Interviewer: The target is a bacterial VRR-NUC domain protein: MITKPAPLESSIVKAILKYLNSLPECYAVKTYGDAKRAGTPDIDGCLKGRSLKLEVKRPEPYGTPLTKLQAETLERWRKAGAITGVVRSVQDVKELLQKEGVIEK

The starting minibinder is: SKKRRLRRLYIIIRIFDRIFRALKRIRRRSGRPDPALDRMIRRTKRLVIRLFEMYDDLEDEIEREEQQ

Predicted complex (target, then binder):
Amino acid sequence: MITKPAPLESSIVKAILKYLNSLPECYAVKTYGDAKRAGTPDIDGCLKGRSLKLEVKRPEPYGTPLTKLQAETLERWRKAGAITGVVRSVQDVKELLQKEGVIEK
Amino acid sequence: SKKRRLRRLYIIIRIFDRIFRALKRIRRRSGRPDPALDRMIRRTKRLVIRLFEMYDDLEDEIEREEQQ
């Protein structure tokens, strides 16, 4: 059986942004450049008045752990009240938002 | 150009991804301990990860430059 090659991170980000920006009361953008190197999450947005901060990772086998800086940054946003998470797909985003109670199951 | 380098990098990634998957198939069918094969699988995976990191950085540079 032939398996599909691992997806590009940019393809995952694009799919997630398409989904997020299709939701009512949601706006999300990609983080670029020096901000990403400083540990700022890959996706920055707002959903129903709450900040949304997501790190995007490839699924296995080429997934990598969060760097210390990424993890610390995400935790700071979580403590401030943001919806935070590490996501590998649109499905992961849906599950996160359902768990946060901001979309229906 | 950066776009040409990006295309070439993707080709290299695809080649090593195929090698990685082939090595895993051999390992799965073997069923025996094979430390040399296991090392090769780990090294190939790490190489693909590094190549993806390079790809992602270069793609971001191109995308940022096109928006200026």

Designer: Every structure and every effect on binding discussed here comes from computation, not experiment.

Interviewer: What does p.Arg25Asn do to the binder?

Designer: It is predicted to be neutral. Neither arginine nor asparagine at this first-helix position touches the target consistently, so the starting design remains the baseline.

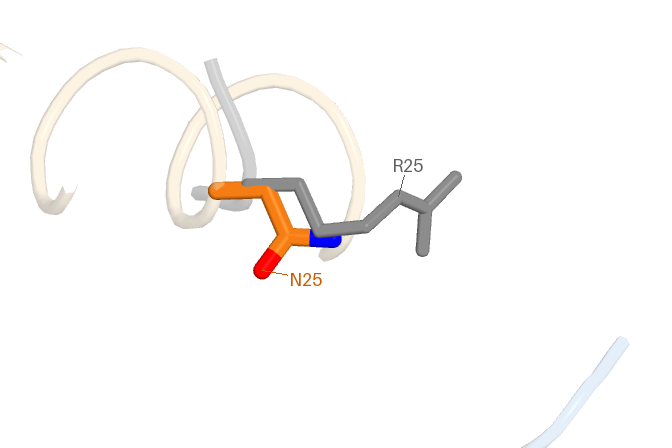
Close-up of p.Arg25Asn, with the old side chain gray and the new one orange; target residues, blue in these close-ups, are too distant to appear. Only one of the repeated predictions is pictured each time, with dashes for its possible hydrogen bonds; a bond that most other predictions lack is treated as absent in the text.

Interviewer: And p.Phe52Ser/p.Tyr55Val/p.Asp60Tyr, in the second helix?

Designer: That is predicted to be strongly deleterious. Phe52 packs against target Ala6, Leu8, Arg58 and Tyr62, whereas the small serine only grazes the surface. Val55 still reaches target Leu8. Tyr60 meets target Tyr32 but gives up salt bridges to target Lys30 and Lys36. Lost packing and lost charge pairing may both matter.

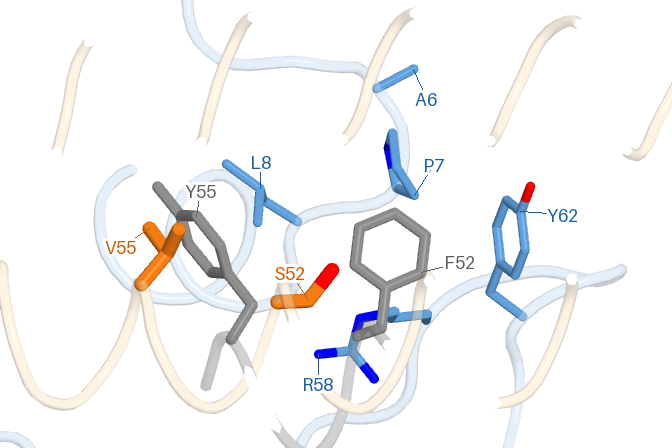
The p.Phe52Ser/p.Tyr55Val mutations beside target Ala6, Leu8, Arg58 and Tyr62.

Interviewer: What about p.Phe52Met alone?

Designer: The prediction is deleterious. Methionine keeps the contacts with target Leu8, Arg58 and Tyr62 but loses Ala6, and new salt bridges to target Lys14 elsewhere do not compensate. A flat ring probably fills this spot better than a flexible chain.

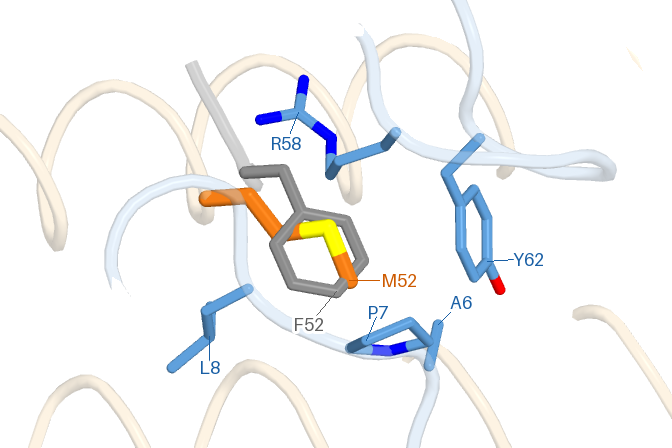
The p.Phe52Met mutation near target Ala6, Leu8, Arg58 and Tyr62.

Interviewer: How does p.Arg25Asn/p.Phe52Tyr/p.Arg64Trp fare?

Designer: It is predicted to be beneficial and becomes the baseline. Tyr52 retains an aromatic ring and adds a hydrogen bond to the backbone of target Ala6. Trp64 packs against target Tyr32, replacing a positive charge that sits near target Arg37. Asn25 is neutral alone, so the gain probably comes from one or both of the others.

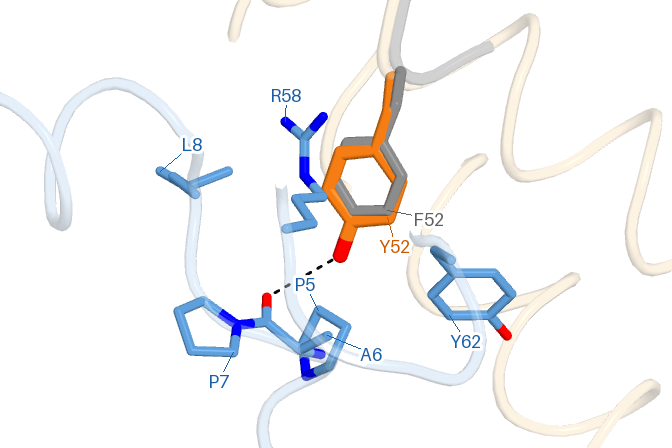
The p.Phe52Tyr mutation near target Ala6, Leu8, Arg58 and Tyr62.

Interviewer: What happens with p.Lys45Ile/p.Ile49Gln?

Designer: This pair is predicted to be neutral and is not kept. Ile45 still touches target Tyr62 but loses lysine's salt bridge to target Glu60 and hydrogen bond to the Pro61 backbone. Gln49 preserves packing on target Tyr62 and Thr64 and adds a hydrogen bond to the Gly63 backbone. The changes may offset each other.

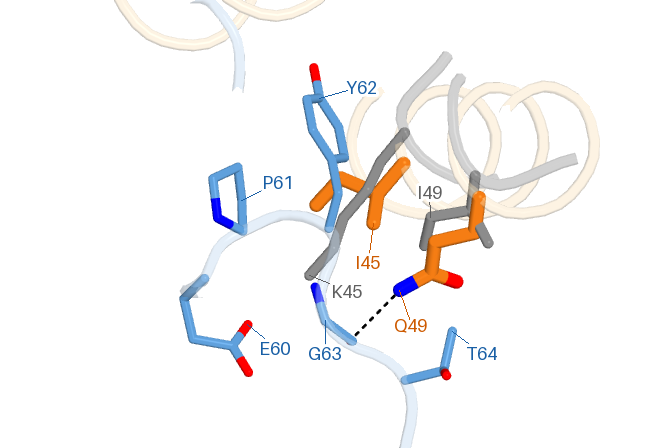
The p.Lys45Ile/p.Ile49Gln mutations along target Glu60 to Thr64.

Interviewer: And p.Val48Tyr/p.Tyr52Leu?

Designer: Strongly deleterious, by prediction, with no reliable bound arrangement. In the baseline, both residues lie against target Tyr62. Tyrosine may be too bulky for valine's place, while leucine removes the ring at 52, but the effects cannot be separated.

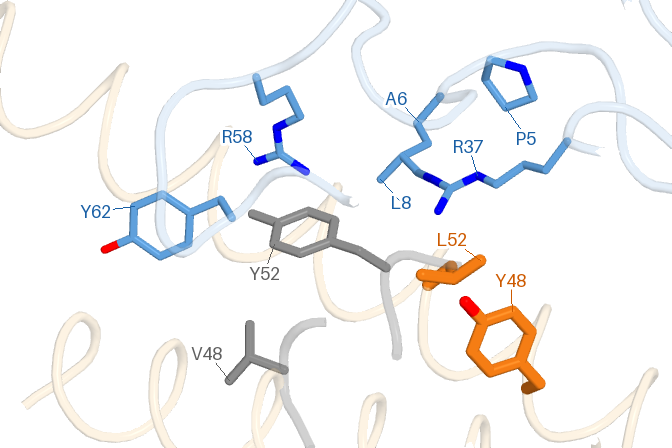
The p.Val48Tyr/p.Tyr52Leu mutations with target Ala6, Leu8, Arg58 and Tyr62.

Interviewer: What does p.Phe20Leu/p.Glu59Tyr do?

Designer: It is predicted to be highly deleterious, leaving the binder's placement uncertain. Phe20, in the first helix, covers target Pro61 and Tyr62, and Glu59, in the second, hydrogen-bonds to target Ser10. A smaller side chain at 20 or a bulky, uncharged one at 59 could be responsible.

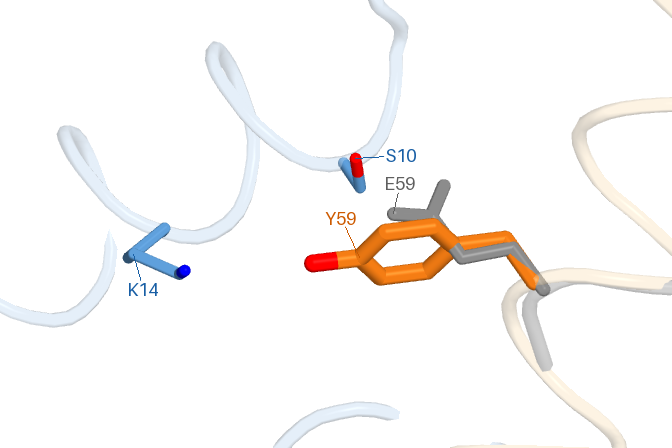
The p.Glu59Tyr mutation overlaid on the baseline's pose, near target Ser10 and Lys14.

Interviewer: How about p.Lys24Met?

Designer: The predicted effect is neutral, so the baseline stands. Neither side chain makes a lasting target contact. Nearby, binder Arg21 gains a hydrogen bond to target Thr3, without apparent benefit.

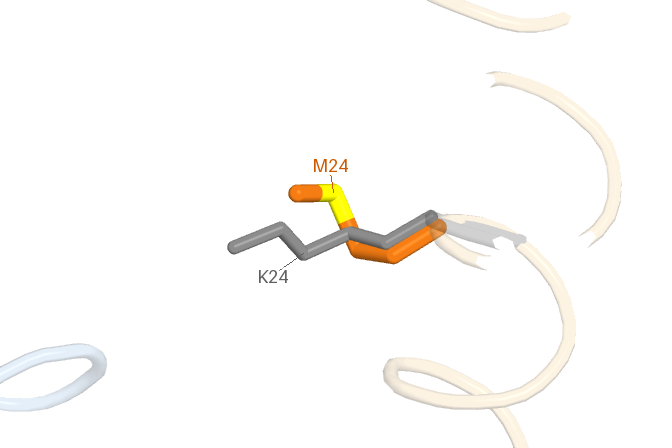
The p.Lys24Met mutation, with no target residue close enough to draw.

Interviewer: And p.Leu47Val?

Designer: It too is predicted to be neutral and is left behind. Although next to Val48, this position does not engage the target with either side chain.

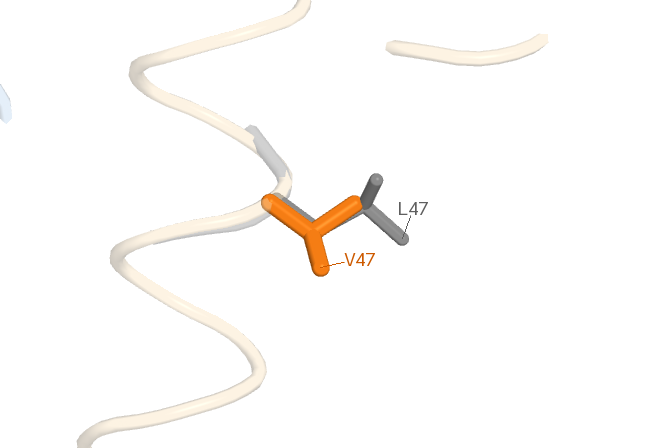
The p.Leu47Val mutation, with no target residue in range.

Interviewer: What comes of p.Asp56Asn/p.Glu59Gly/p.Trp64Tyr?

Designer: This mutant is predicted to be strongly deleterious, and no dependable complex emerges. Asn56 lacks the charge that pairs Asp56 with target Arg58. Glycine removes the side chain that bonds to target Ser10 and may loosen the helix. Tyr64 offers target Tyr32 a smaller ring. Any of these could contribute.

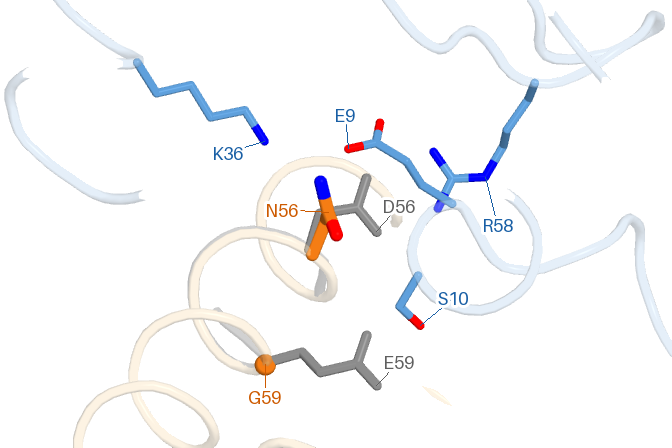
The p.Asp56Asn/p.Glu59Gly mutations overlaid on the baseline's pose, near target Glu9, Ser10, Lys36 and Arg58.

Interviewer: What about p.Lys45Trp/p.Asp56Tyr?

Designer: The prediction is severely deleterious, without a trustworthy pose. Large rings replace the residues that form salt bridges with target Glu60 and Arg58, respectively. Crowding or lost charge pairing might explain it.

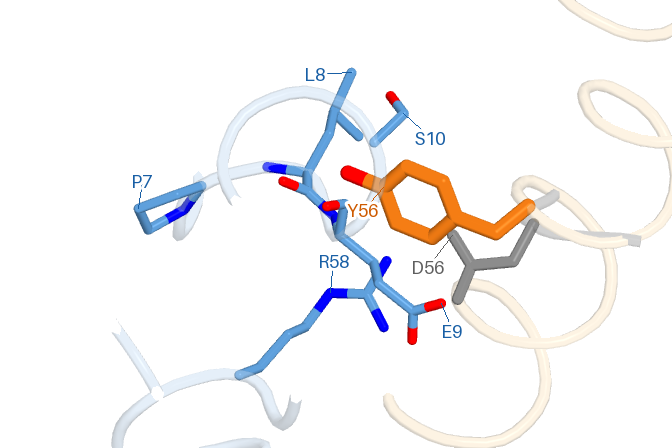
The p.Asp56Tyr mutation overlaid on the baseline's pose, near target Leu8, Glu9 and Arg58.

Interviewer: And p.Lys45Gln by itself?

Designer: That is predicted to be neutral, and lysine stays. Glutamine keeps the hydrogen bond to the target's Pro61 backbone and the packing on Tyr62. It loses the salt bridge to target Glu60, which therefore looks dispensable.

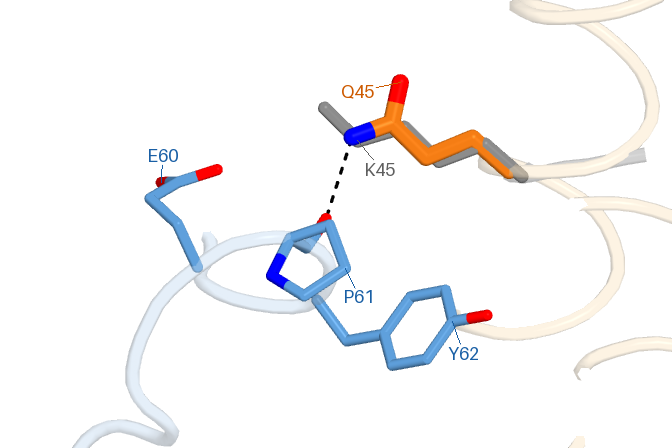
The p.Lys45Gln mutation beside target Glu60, Pro61 and Tyr62.

Interviewer: How does p.Tyr10Phe/p.Arg21Ile/p.Val48Tyr turn out?

Designer: It is predicted to be strongly deleterious, with no convincing placement. In the baseline, Tyr10 rests on target Leu8, Arg21 brushes target Lys4 and Pro5, and Val48 meets target Tyr62. Both mutants with Tyr48 fare badly, suggesting limited room there, though neither isolates it.

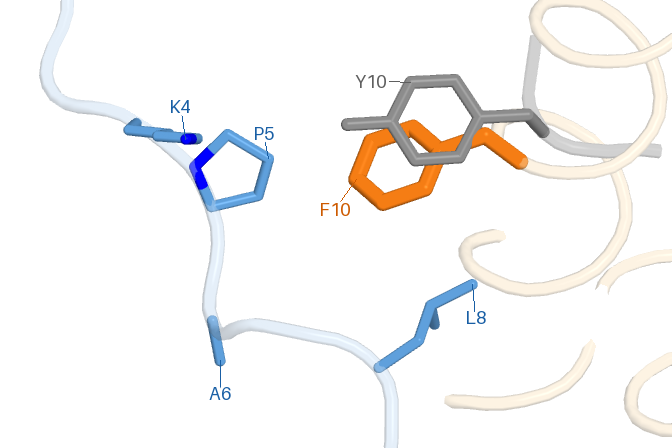
The p.Tyr10Phe mutation with target Lys4, Pro5, Ala6 and Leu8.

Interviewer: What does p.Val48Pro/p.Glu63Asp do?

Designer: It is predicted to be very deleterious, and the bound arrangement is unresolved. Proline may distort the helix where it meets target Tyr62. Aspartate keeps the charge of Glu63 but may be too short for its salt bridge to target Lys30 and hydrogen bond to target Tyr32.

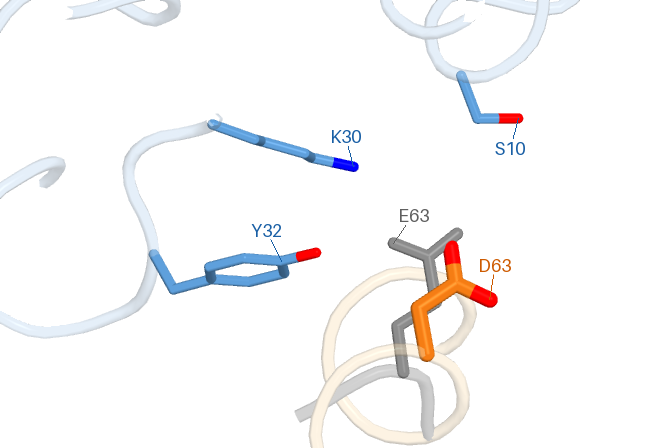
The p.Glu63Asp mutation overlaid on the baseline's pose, near target Ser10, Lys30 and Tyr32.

Interviewer: And p.Arg18Tyr/p.Tyr55Met/p.Asp56Leu?

Designer: This combination is predicted to be strongly deleterious, and the binder sits differently. Met55 touches target Lys4 and Pro5, where Tyr55 lies on Leu8. Leu56 loses the salt bridge to target Arg58 and finds no stable partner. Position 18 makes no consistent contact either way, so the other two are likelier causes.

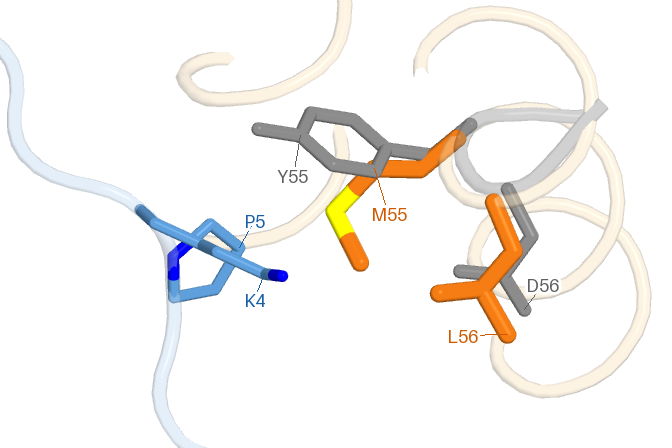
The p.Tyr55Met/p.Asp56Leu mutations near target Lys4 and Pro5, with the old binder overlaid on the new pose.

Interviewer: What about p.Arg21Asn/p.Asp56Glu?

Designer: The predicted effect is strongly deleterious, with no credible pose. Glutamate keeps the negative charge, but its extra length may fit poorly between target Arg58 and the like-charged Glu9. Asparagine also shortens the reach toward target Lys4 and Pro5, so position 56 cannot take all the blame.

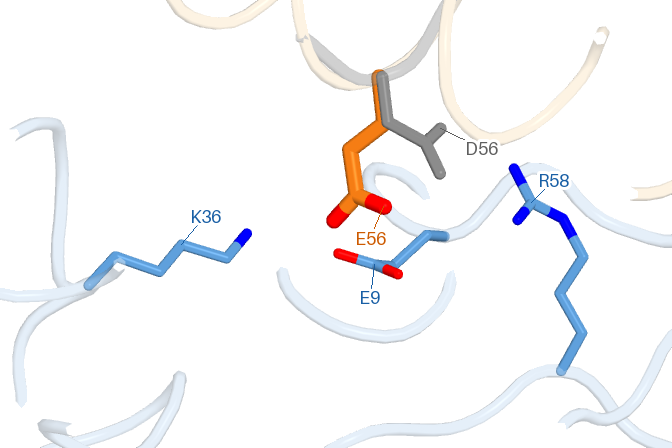
The p.Asp56Glu mutation overlaid on the baseline's pose, near target Glu9, Lys36 and Arg58.

Interviewer: How does p.Phe20Tyr/p.Ile49Leu fare?

Designer: It is predicted to be beneficial and becomes the baseline. Tyr20 keeps contact with target Tyr62 but leaves Pro61, while Leu49 touches target Tyr62 and Thr64 as isoleucine does. Binder Arg21 gains hydrogen bonds to target Thr3, Tyr62 and the Lys4 backbone. Meanwhile, binder Lys45 and Tyr52 lose their hydrogen bonds to the target backbone, and Lys45 leaves Tyr62. The rearrangement may be favorable overall, but neither mutation can be credited alone.

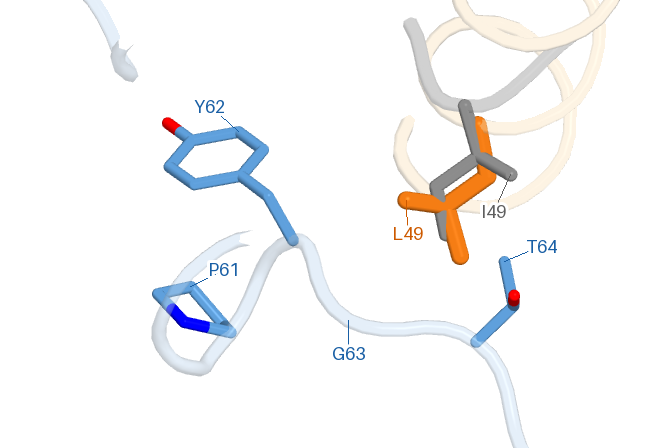
The p.Ile49Leu mutation beside target Pro61, Tyr62, Gly63 and Thr64.

Interviewer: And p.Lys45His?

Designer: This is predicted to be beneficial and is kept. Lysine now merely rests against target Pro61, whereas histidine hydrogen-bonds to its backbone, and binder Tyr20 regains contact with that proline. Glutamine makes the same bond without benefit, but in a baseline that already has it, so restoring the bond plausibly helps here.

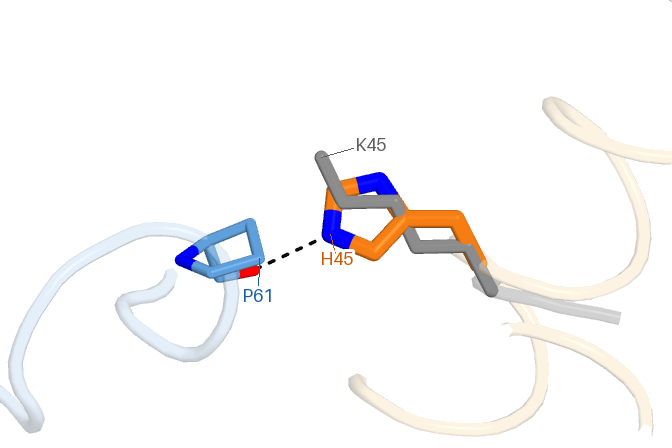
The p.Lys45His mutation beside target Pro61.

Interviewer: Which design comes out best overall?

Designer: The one carrying p.Phe20Tyr/p.Arg25Asn/p.Lys45His/p.Ile49Leu/p.Phe52Tyr/p.Arg64Trp, which is predicted to be far better than the start and has a confidently modelled interface.

Its sequence is: SKKRRLRRLYIIIRIFDRIYRALKNIRRRSGRPDPALDRMIRRTHRLVLRLYEMYDDLEDEIEWEEQQ

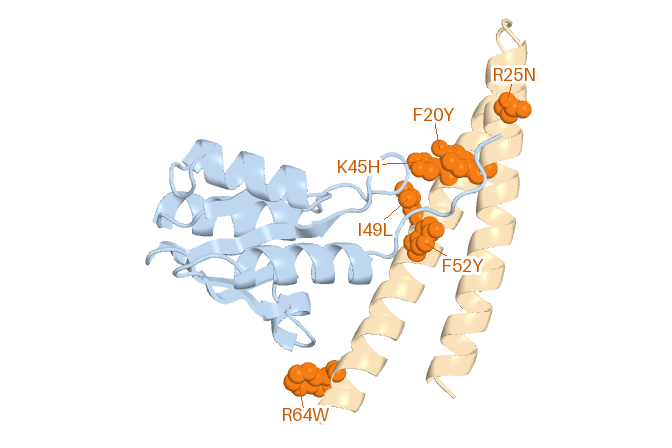
The final complex, with the target pale blue, the binder pale orange and the side chains that differ from the start as orange spheres.

Interviewer: What does this target want from a binder?

Designer: The predictions favor enclosing target Tyr62, in an exposed loop. The binder does so with aromatic rings at 20 and 52, aliphatic side chains at 48 and 49, and hydrogen bonds from Asp17 and Arg21. Histidine at 45 reaches the target's neighboring Pro61 backbone, and Tyr55 covers target Leu8.

Further along the second helix, they favor acidic residues: Asp56 for target Arg58, Glu59 for Ser10, Asp60 for Lys30 and Lys36, and Glu63 for Lys30. Binder Trp64 and Gln67 join Glu63 around target Tyr32.

They disfavor losing the ring at 52, placing tyrosine or proline at 48, and disturbing the acidic residues, especially Asp56, although most of that evidence comes from combined mutations. The substitutions at 24, 25 and 47, away from the interface, make little predicted difference.